Substitutions in a nanobody against an L,D-transpeptidase domain

The target is an L,D-transpeptidase catalytic domain from Chitinophagaceae.

Target sequence: MKKLFFVPFICFITLTSFAPEHMPNGDEKKFPSLLPSVSDESPLVSKWVDSAYSQLKLDSLGLQKNVFFYACKGYQFMLSKNALHKPQLLTICDYSQPSNSKRLYVIDLKEGKVLYNTYVSHGKNSGAIYATSFSNKPESHKSSLGFMITGETYNGKNGYSLHFDGIEPGINDKVRSRDIVMHGSNYVNAQRADEGTSMGRSYGCPAISYNEHKIIIDAIKGGSCFFIYANDKWYASSSRVLNARFDWQLSASLDVTAVNN

Starting nanobody, numbered sequentially rather than by an antibody scheme: QVQLQESGGGLVQAGGSLRLSCTTSGFTVEYAVMSWFRQAPGEEREFVGAIMGLFGVRDYADSVKGRFTISRDNAKNTFYLQMNSLKTEDTAVYYCARLMINDSGKVKQVWGQGTQVTVSS

Predicted structure:
């Protein structure tokens, strides 16, 4: 019997040393990743992540492989629970990148391509160029982290907008009641990014350019996986989804209960 | 909800071929992690091969590599094992399985009923 494990820590730590100067690296005294202990990676999972990352050319688009790997974990979690009505889509909002870079990735996994790679805002109290502080608290004006499912659309103060439902209790389960939505904004655009201007000006909403907001919202609405990531140690330790072990070649023991539901 | 049923087993002479089917319901096979396992009499269930969702990613046990091929028909929500160059040691009950993650974050297999493959010399 073969055992296959995720080995998330080893693969992605080497990538973060790749960008030495302005990564949040002052925490060398802090513990290593709190993800499940390193053991043999599942060959299937490693092959899938490596193949998908390479085919999508995500390195050339600035997404770190470890962030993509974490996104894949939550995506597979949602798939296994039949929670996604649009299982072909994976959207990654990578707040570990500065707000003046294209840190939103809308990925069509079935067609094997990145549909959109663009700018996205964070909450004004989460930081300026970088989002470094996050909250699930109402009226904090900070972005939330973690895995969400896209919901319905509506027209509000900010125009055409997309609701989210958080799937991680205590982490993002107040996203809907906080009215954290995707919407368009005039302060998110390439000109401001080229000028180095901060895009941390929302009240916690991931806002995108009015040039793109309708087409992106229409693509991802109605039950797709939406992942908001940051280098946040509390999130890393608290997320049951990220800390789940994905032993894809589970024991073939007959004592593993079959679940047909 | 989630159900898997194997078919296509039977008796085949060594060197022959057989194609197993796994009919599924309650999920979309195209996106799932799907596996084949087998269990010979008196043995533990062993991994045969798997396919993970999209991007054509497959993996096989060394004992079947080059002889067995996993595929699927997404329109029929069906998962296949094509077995070529069969050997007597391939005799086993073959199971299809779908990987699931429960609410506590544990990874589990959901098993089909199994189908017997017997390879005669």

All structures and binding effects described here are computed predictions, not measurements.

In the starting design, the first parent, CDR3 residue Met100 rests against target Ser80. Would M100I be expected to disrupt binding?

Result: Yes, predicted binding is severely disrupted. The variant has no reliable pose, and the Ser80 contact alone does not explain why.

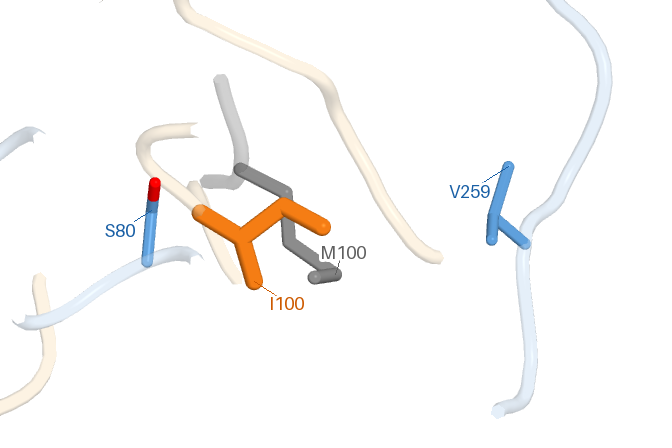
M100I overlaid on the parent's pose near target Ser80 and Val259, with the old side chain gray, the new one orange and target residues blue. In every panel, a dashed line is a polar contact in that particular model; the text follows the consensus of the predictions, so the two can differ.

Tyr31 in CDR1 lies against target Leu79, Pro87 and Gln88. Does Y31F undermine what the parent does well?

Result: Yes, modelled binding is far worse, and the nanobody cannot be placed with confidence. Only a hydroxyl is removed, which suggests that this site needs the ring's polar tip.

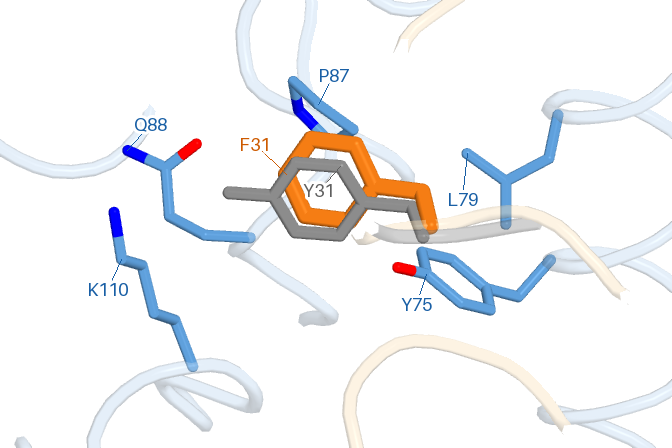
Y31F overlaid on the parent's pose near target Leu79, Pro87 and Gln88.

Val57 in CDR2 touches target Lys47 and Trp48. True or false: V57K would boost predicted affinity.

Result: False; predicted affinity drops sharply, and no dependable pose emerges. A positive charge beside target Lys47 is probably repelled.

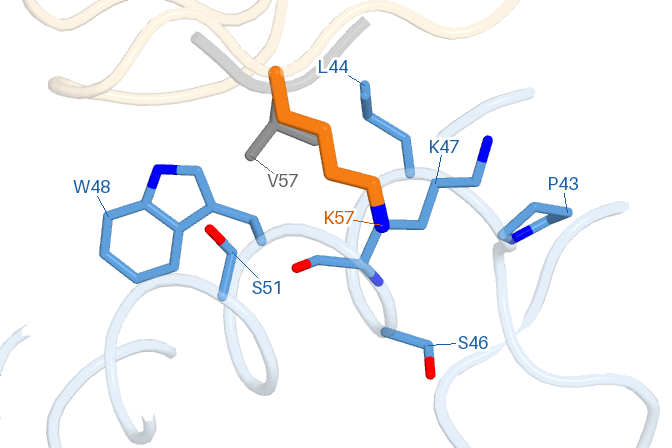
V57K overlaid on the parent's pose near target Lys47 and Trp48.

Glu30 in CDR1 forms a salt bridge with target Lys110. For E30D, indicate the direction of any change in predicted binding.

Result: There is essentially no computed change, and the parent stays. The shorter aspartate loses steady contact with the target, and some CDR2 packing goes too. Binder Tyr31 may compensate by gaining contact with target Tyr75 and a backbone hydrogen bond to Gln76.

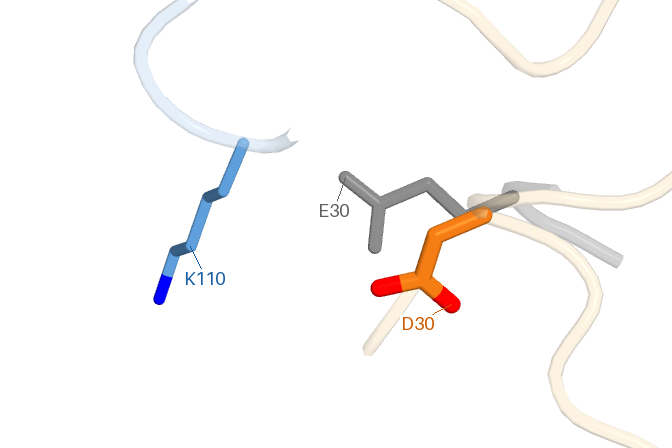
E30D beside target Lys110.

Val110 in CDR3 sits against target Val259. Would V110W disrupt modelled binding?

Result: Yes, it is badly disrupted in the prediction, leaving no trustworthy pose. Tryptophan is probably too bulky for this space.

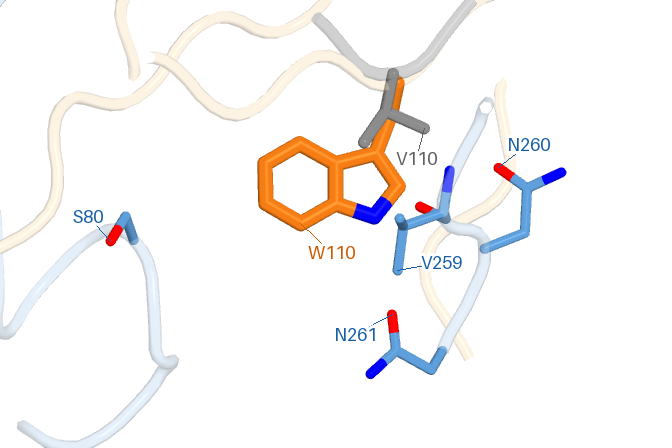
V110W overlaid on the parent's pose near target Ser80 and Val259.

Phe55 in CDR2 nestles among target Trp48, Ala52, Gln55, Leu109 and Gly112. Does F55S undermine the parent's fit?

Result: Yes, predicted binding is much poorer, with no reliable placement. A small, polar serine presumably cannot fill this largely hydrophobic pocket.

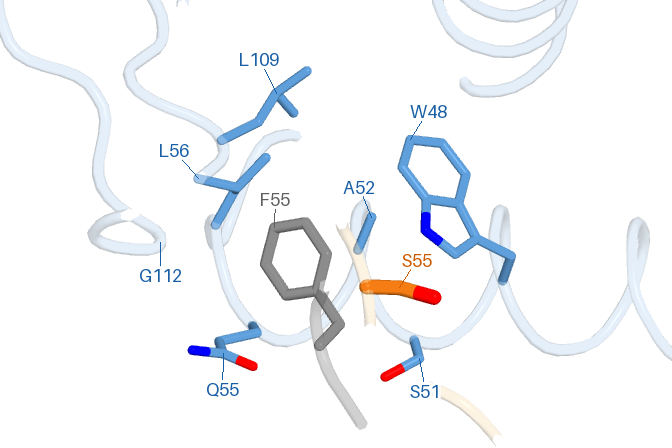
F55S overlaid on the parent's pose near target Trp48, Ala52 and Leu109.

Leu54 in CDR2 touches target Leu109 and Lys110 and makes a backbone hydrogen bond to Trp48. True or false: L54P would raise predicted affinity.

Result: True, predicted affinity goes up, and this variant becomes the parent. Pro54 keeps the hydrogen bond and the Leu109 contact, and binder Tyr31 gains a backbone hydrogen bond to target Gln76, although packing against Lys110 is lost. Proline may hold the loop in a shape that suits the target.

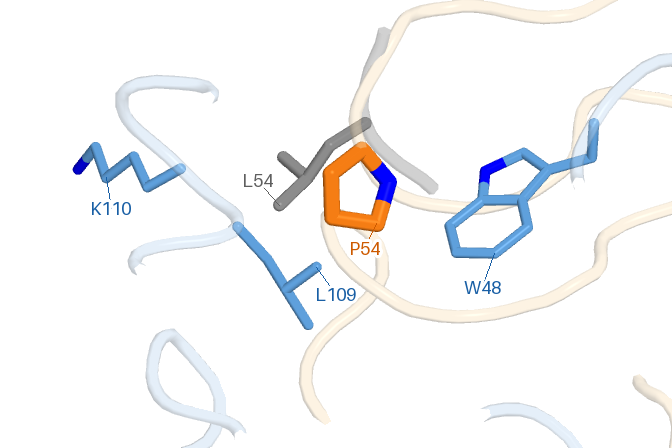
L54P beside target Trp48, Leu109 and Lys110.

In CDR3, Asn102 grazes target Phe77, while Gln109 leans on target Leu250. For N102T with Q109A, which way, if any, does predicted binding move?

Result: Upward: computed binding improves, and both substitutions are carried forward. Thr102 still only grazes Phe77, and Ala109 just reaches target Leu254. Binder Glu30 regains its packing against target Lys110 and framework Phe37 meets Leu254, while binder Gly26 loses a hydrogen bond to target Asn82. The gain may come from this resettling, but neither substitution can be credited alone.

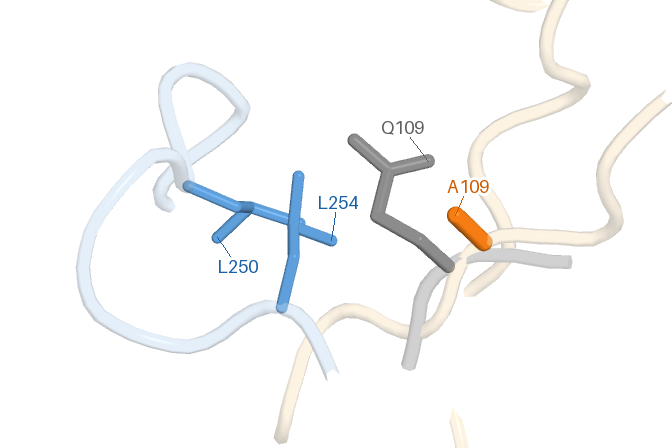
Q109A beside target Leu250 and Leu254.

Binder Tyr31 contacts target Leu79, Pro87 and Gln88, and binder Phe55 fills the pocket by target Trp48 and Leu109. Would Y31V with F55T disrupt predicted binding?

Result: Yes, modelled binding suffers greatly. Val31 only brushes Leu79 and Pro87, and Thr55 rests on target Ser51. The pose shifts, and binder Met52 and Pro54 lose their backbone hydrogen bonds to Trp48. The smaller side chains likely cannot replace the rings, though their separate effects are unresolved.

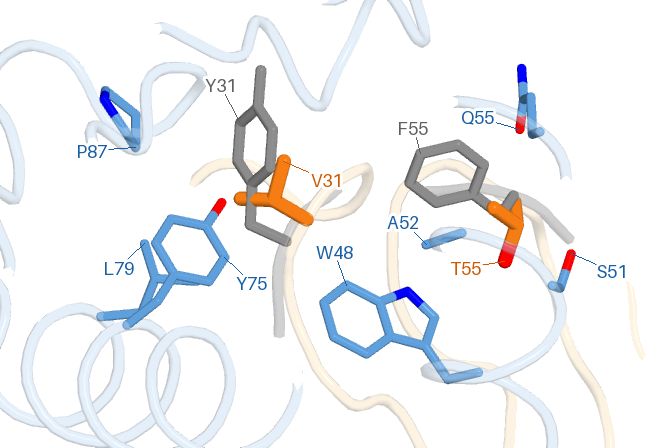
Y31V and F55T near target Trp48, Ser51, Leu79 and Pro87.

Binder Met100 still rests on target Ser80. Does M100V undermine what the parent achieves?

Result: No, it keeps pace in the prediction, and the parent stays. Val100 preserves the Ser80 contact. Valine branches just as isoleucine does, so branching alone cannot explain the M100I result, which also comes from a different parent.

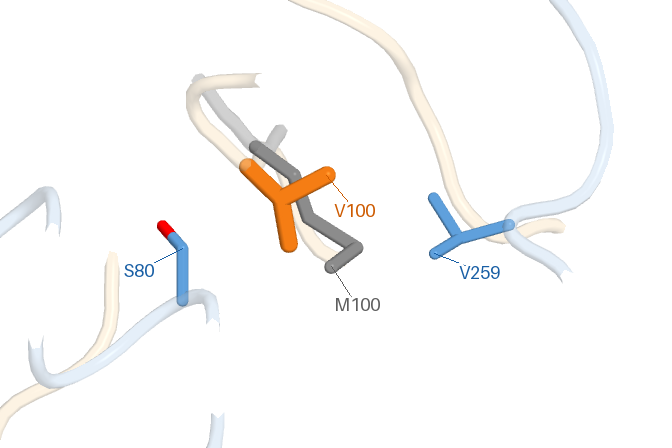
M100V beside target Ser80 and Val259.

Gly105 in CDR3 makes only glancing contact with target Ala244, Arg245 and Phe246. True or false: G105L would increase computed affinity.

Result: True, computed affinity rises, making this the new parent. Leu105 settles against target Phe77, Arg240, Val241, Ala244 and Phe246. Framework Phe37 gains contact with target Gln249 and Leu250, and framework Trp111 with Leu250. Leucine probably helps by covering a largely hydrophobic patch that glycine leaves open.

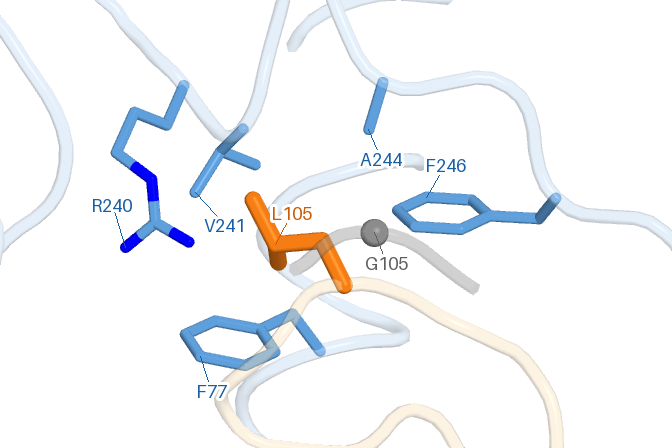
G105L among target Phe77, Arg240, Val241, Ala244 and Phe246.

Val107 in CDR3 is tucked against target Phe246, Asp247, Trp248 and Leu250. For V107T, give the direction of any change in modelled binding.

Result: Downward: modelled binding deteriorates steeply, and the pose becomes uncertain. Threonine has nearly the shape of valine, so the likely cost is burying a hydroxyl among nonpolar groups.

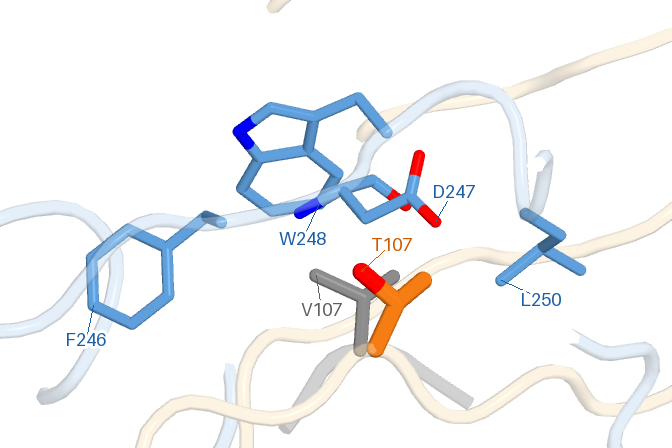
V107T overlaid on the parent's pose near target Phe246, Trp248 and Leu250.

In CDR3, Leu105 covers the patch around target Phe77, and Lys108 touches target Asp255. Would L105Y with K108E be expected to disrupt binding?

Result: No, predicted binding looks undisturbed, and the parent is retained. Tyr105 holds target Phe77, Arg240 and Val241 but gives up Ala244 and Phe246, while Glu108 merely skims target Leu250. The ring plausibly covers enough of the patch, and the Asp255 contact appears dispensable.

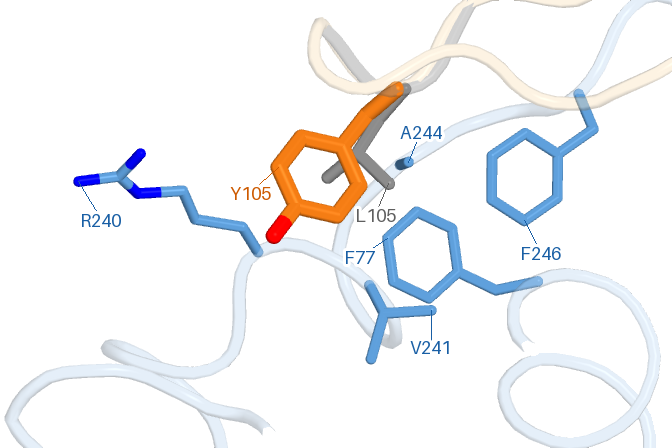
L105Y among target Phe77, Arg240, Val241 and Phe246.

Ser104 in CDR3 lightly brushes target Arg240. Does S104D undermine the parent's predicted hold?

Result: No, computed binding is about equal, so serine stays. Asp104 also scarcely reaches Arg240, perhaps too loosely for the opposite charges to help.

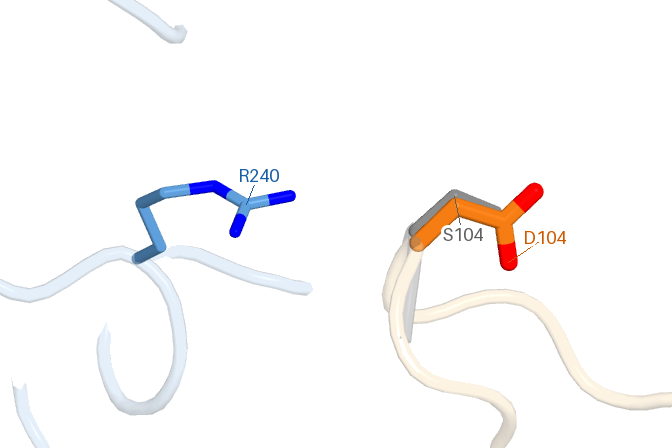
S104D beside target Arg240.

Asp103 in CDR3 forms a salt bridge with target Lys81. True or false: D103S would boost modelled affinity.

Result: False; modelled affinity stays level, and the parent is unchanged. Ser103 makes a hydrogen bond to Lys81, and binder Leu99 gains contact with target Leu250. A neutral polar partner seems sufficient for this lysine.

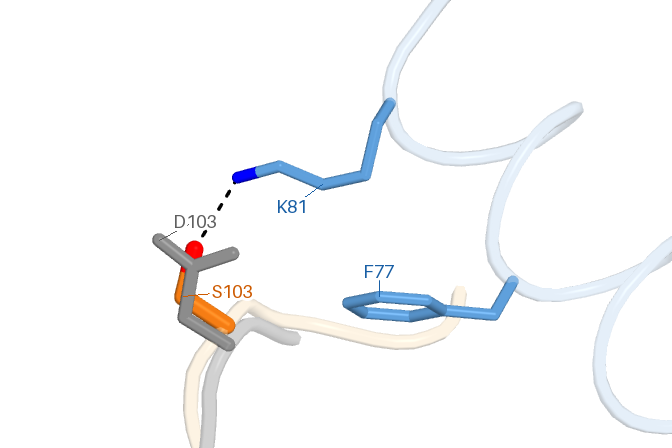
D103S beside target Phe77 and Lys81.

Binder Pro54 now lies against target Trp48 and Leu109. For P54L, indicate the direction of any change in predicted binding.

Result: Downward: predicted binding is far weaker, so proline stays. Leu54 touches target Leu109 and Lys110, but the pose shifts. Binder Glu30, Phe37 and Met100 lose their packing against target Lys110, Gln249 and Ser80, respectively. Such distant losses fit the idea that proline helps position the whole nanobody.

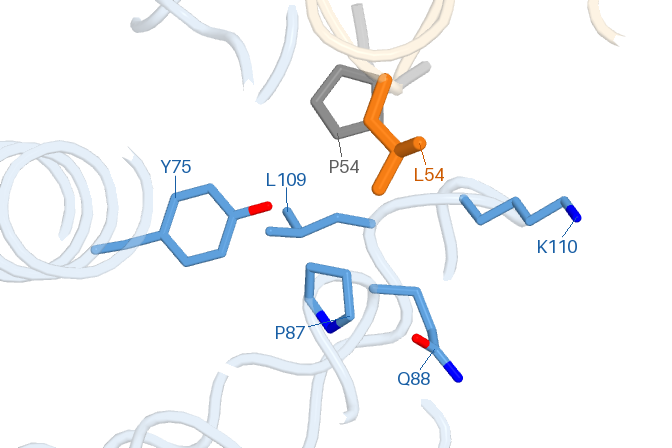
P54L near target Leu109 and Lys110, with the parent overlaid on the variant's pose.

Binder Glu30 pairs with target Lys110, and binder Lys108 touches target Asp255. Would E30D with K108R disrupt computed binding?

Result: No, computed binding is about the same, and neither substitution is kept. Neither new side chain holds a steady target contact, and binder Pro54 loses its packing against target Trp48. As the earlier variants suggest, these two charged positions probably contribute little.

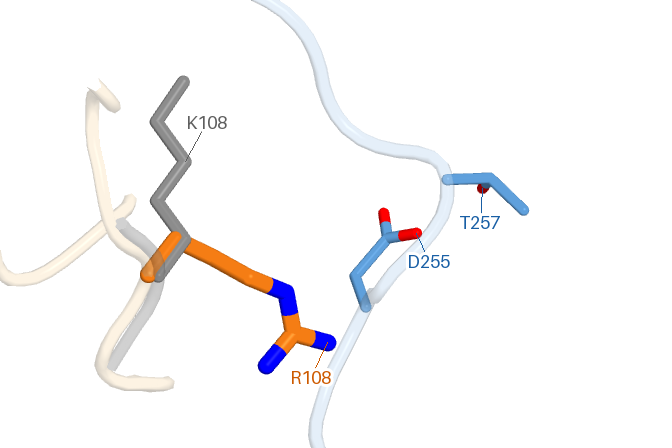
K108R near target Asp255 and Thr257.

The best design overall carries L54P, N102T, G105L and Q109A. It has a confidently modelled interface and is predicted to bind far better than the start.

Final sequence: QVQLQESGGGLVQAGGSLRLSCTTSGFTVEYAVMSWFRQAPGEEREFVGAIMGPFGVRDYADSVKGRFTISRDNAKNTFYLQMNSLKTEDTAVYYCARLMITDSLKVKAVWGQGTQVTVSS

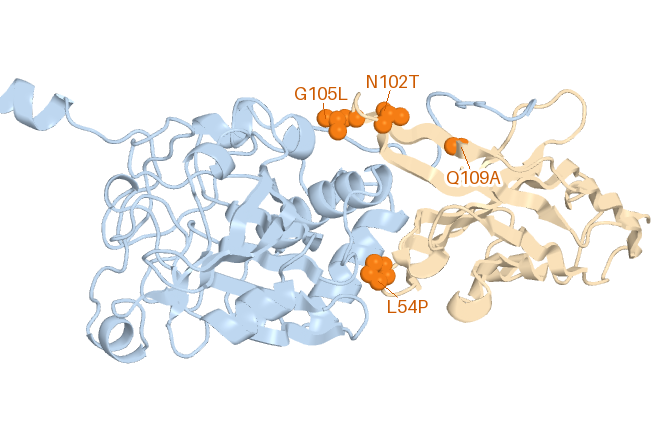
The final complex, with the target pale blue, the binder pale orange and the side chains that differ from the start as orange spheres.

Against this target, the predictions favor well-fitted hydrophobic and aromatic side chains. On the binder, that means tyrosine with its hydroxyl at 31, proline at 54, and phenylalanine at 55 for the pocket by target Trp48. In CDR3 they favor leucine or tyrosine at 105, over target Phe77 and Val241, and nonpolar valine at 107, against target Phe246 and Trp248. Binder Thr102 and Ala109 are supported only as a pair.

Binder positions 30, 103, 104 and 108 tolerate the polar and charged alternatives tried, while position 100 accepts methionine or valine but calls for caution with isoleucine. The predictions argue against shrinking the binder's aromatic anchors, restoring leucine at 54, or placing a positive charge at 57, a hydroxyl at 107 or a bulky ring at 110.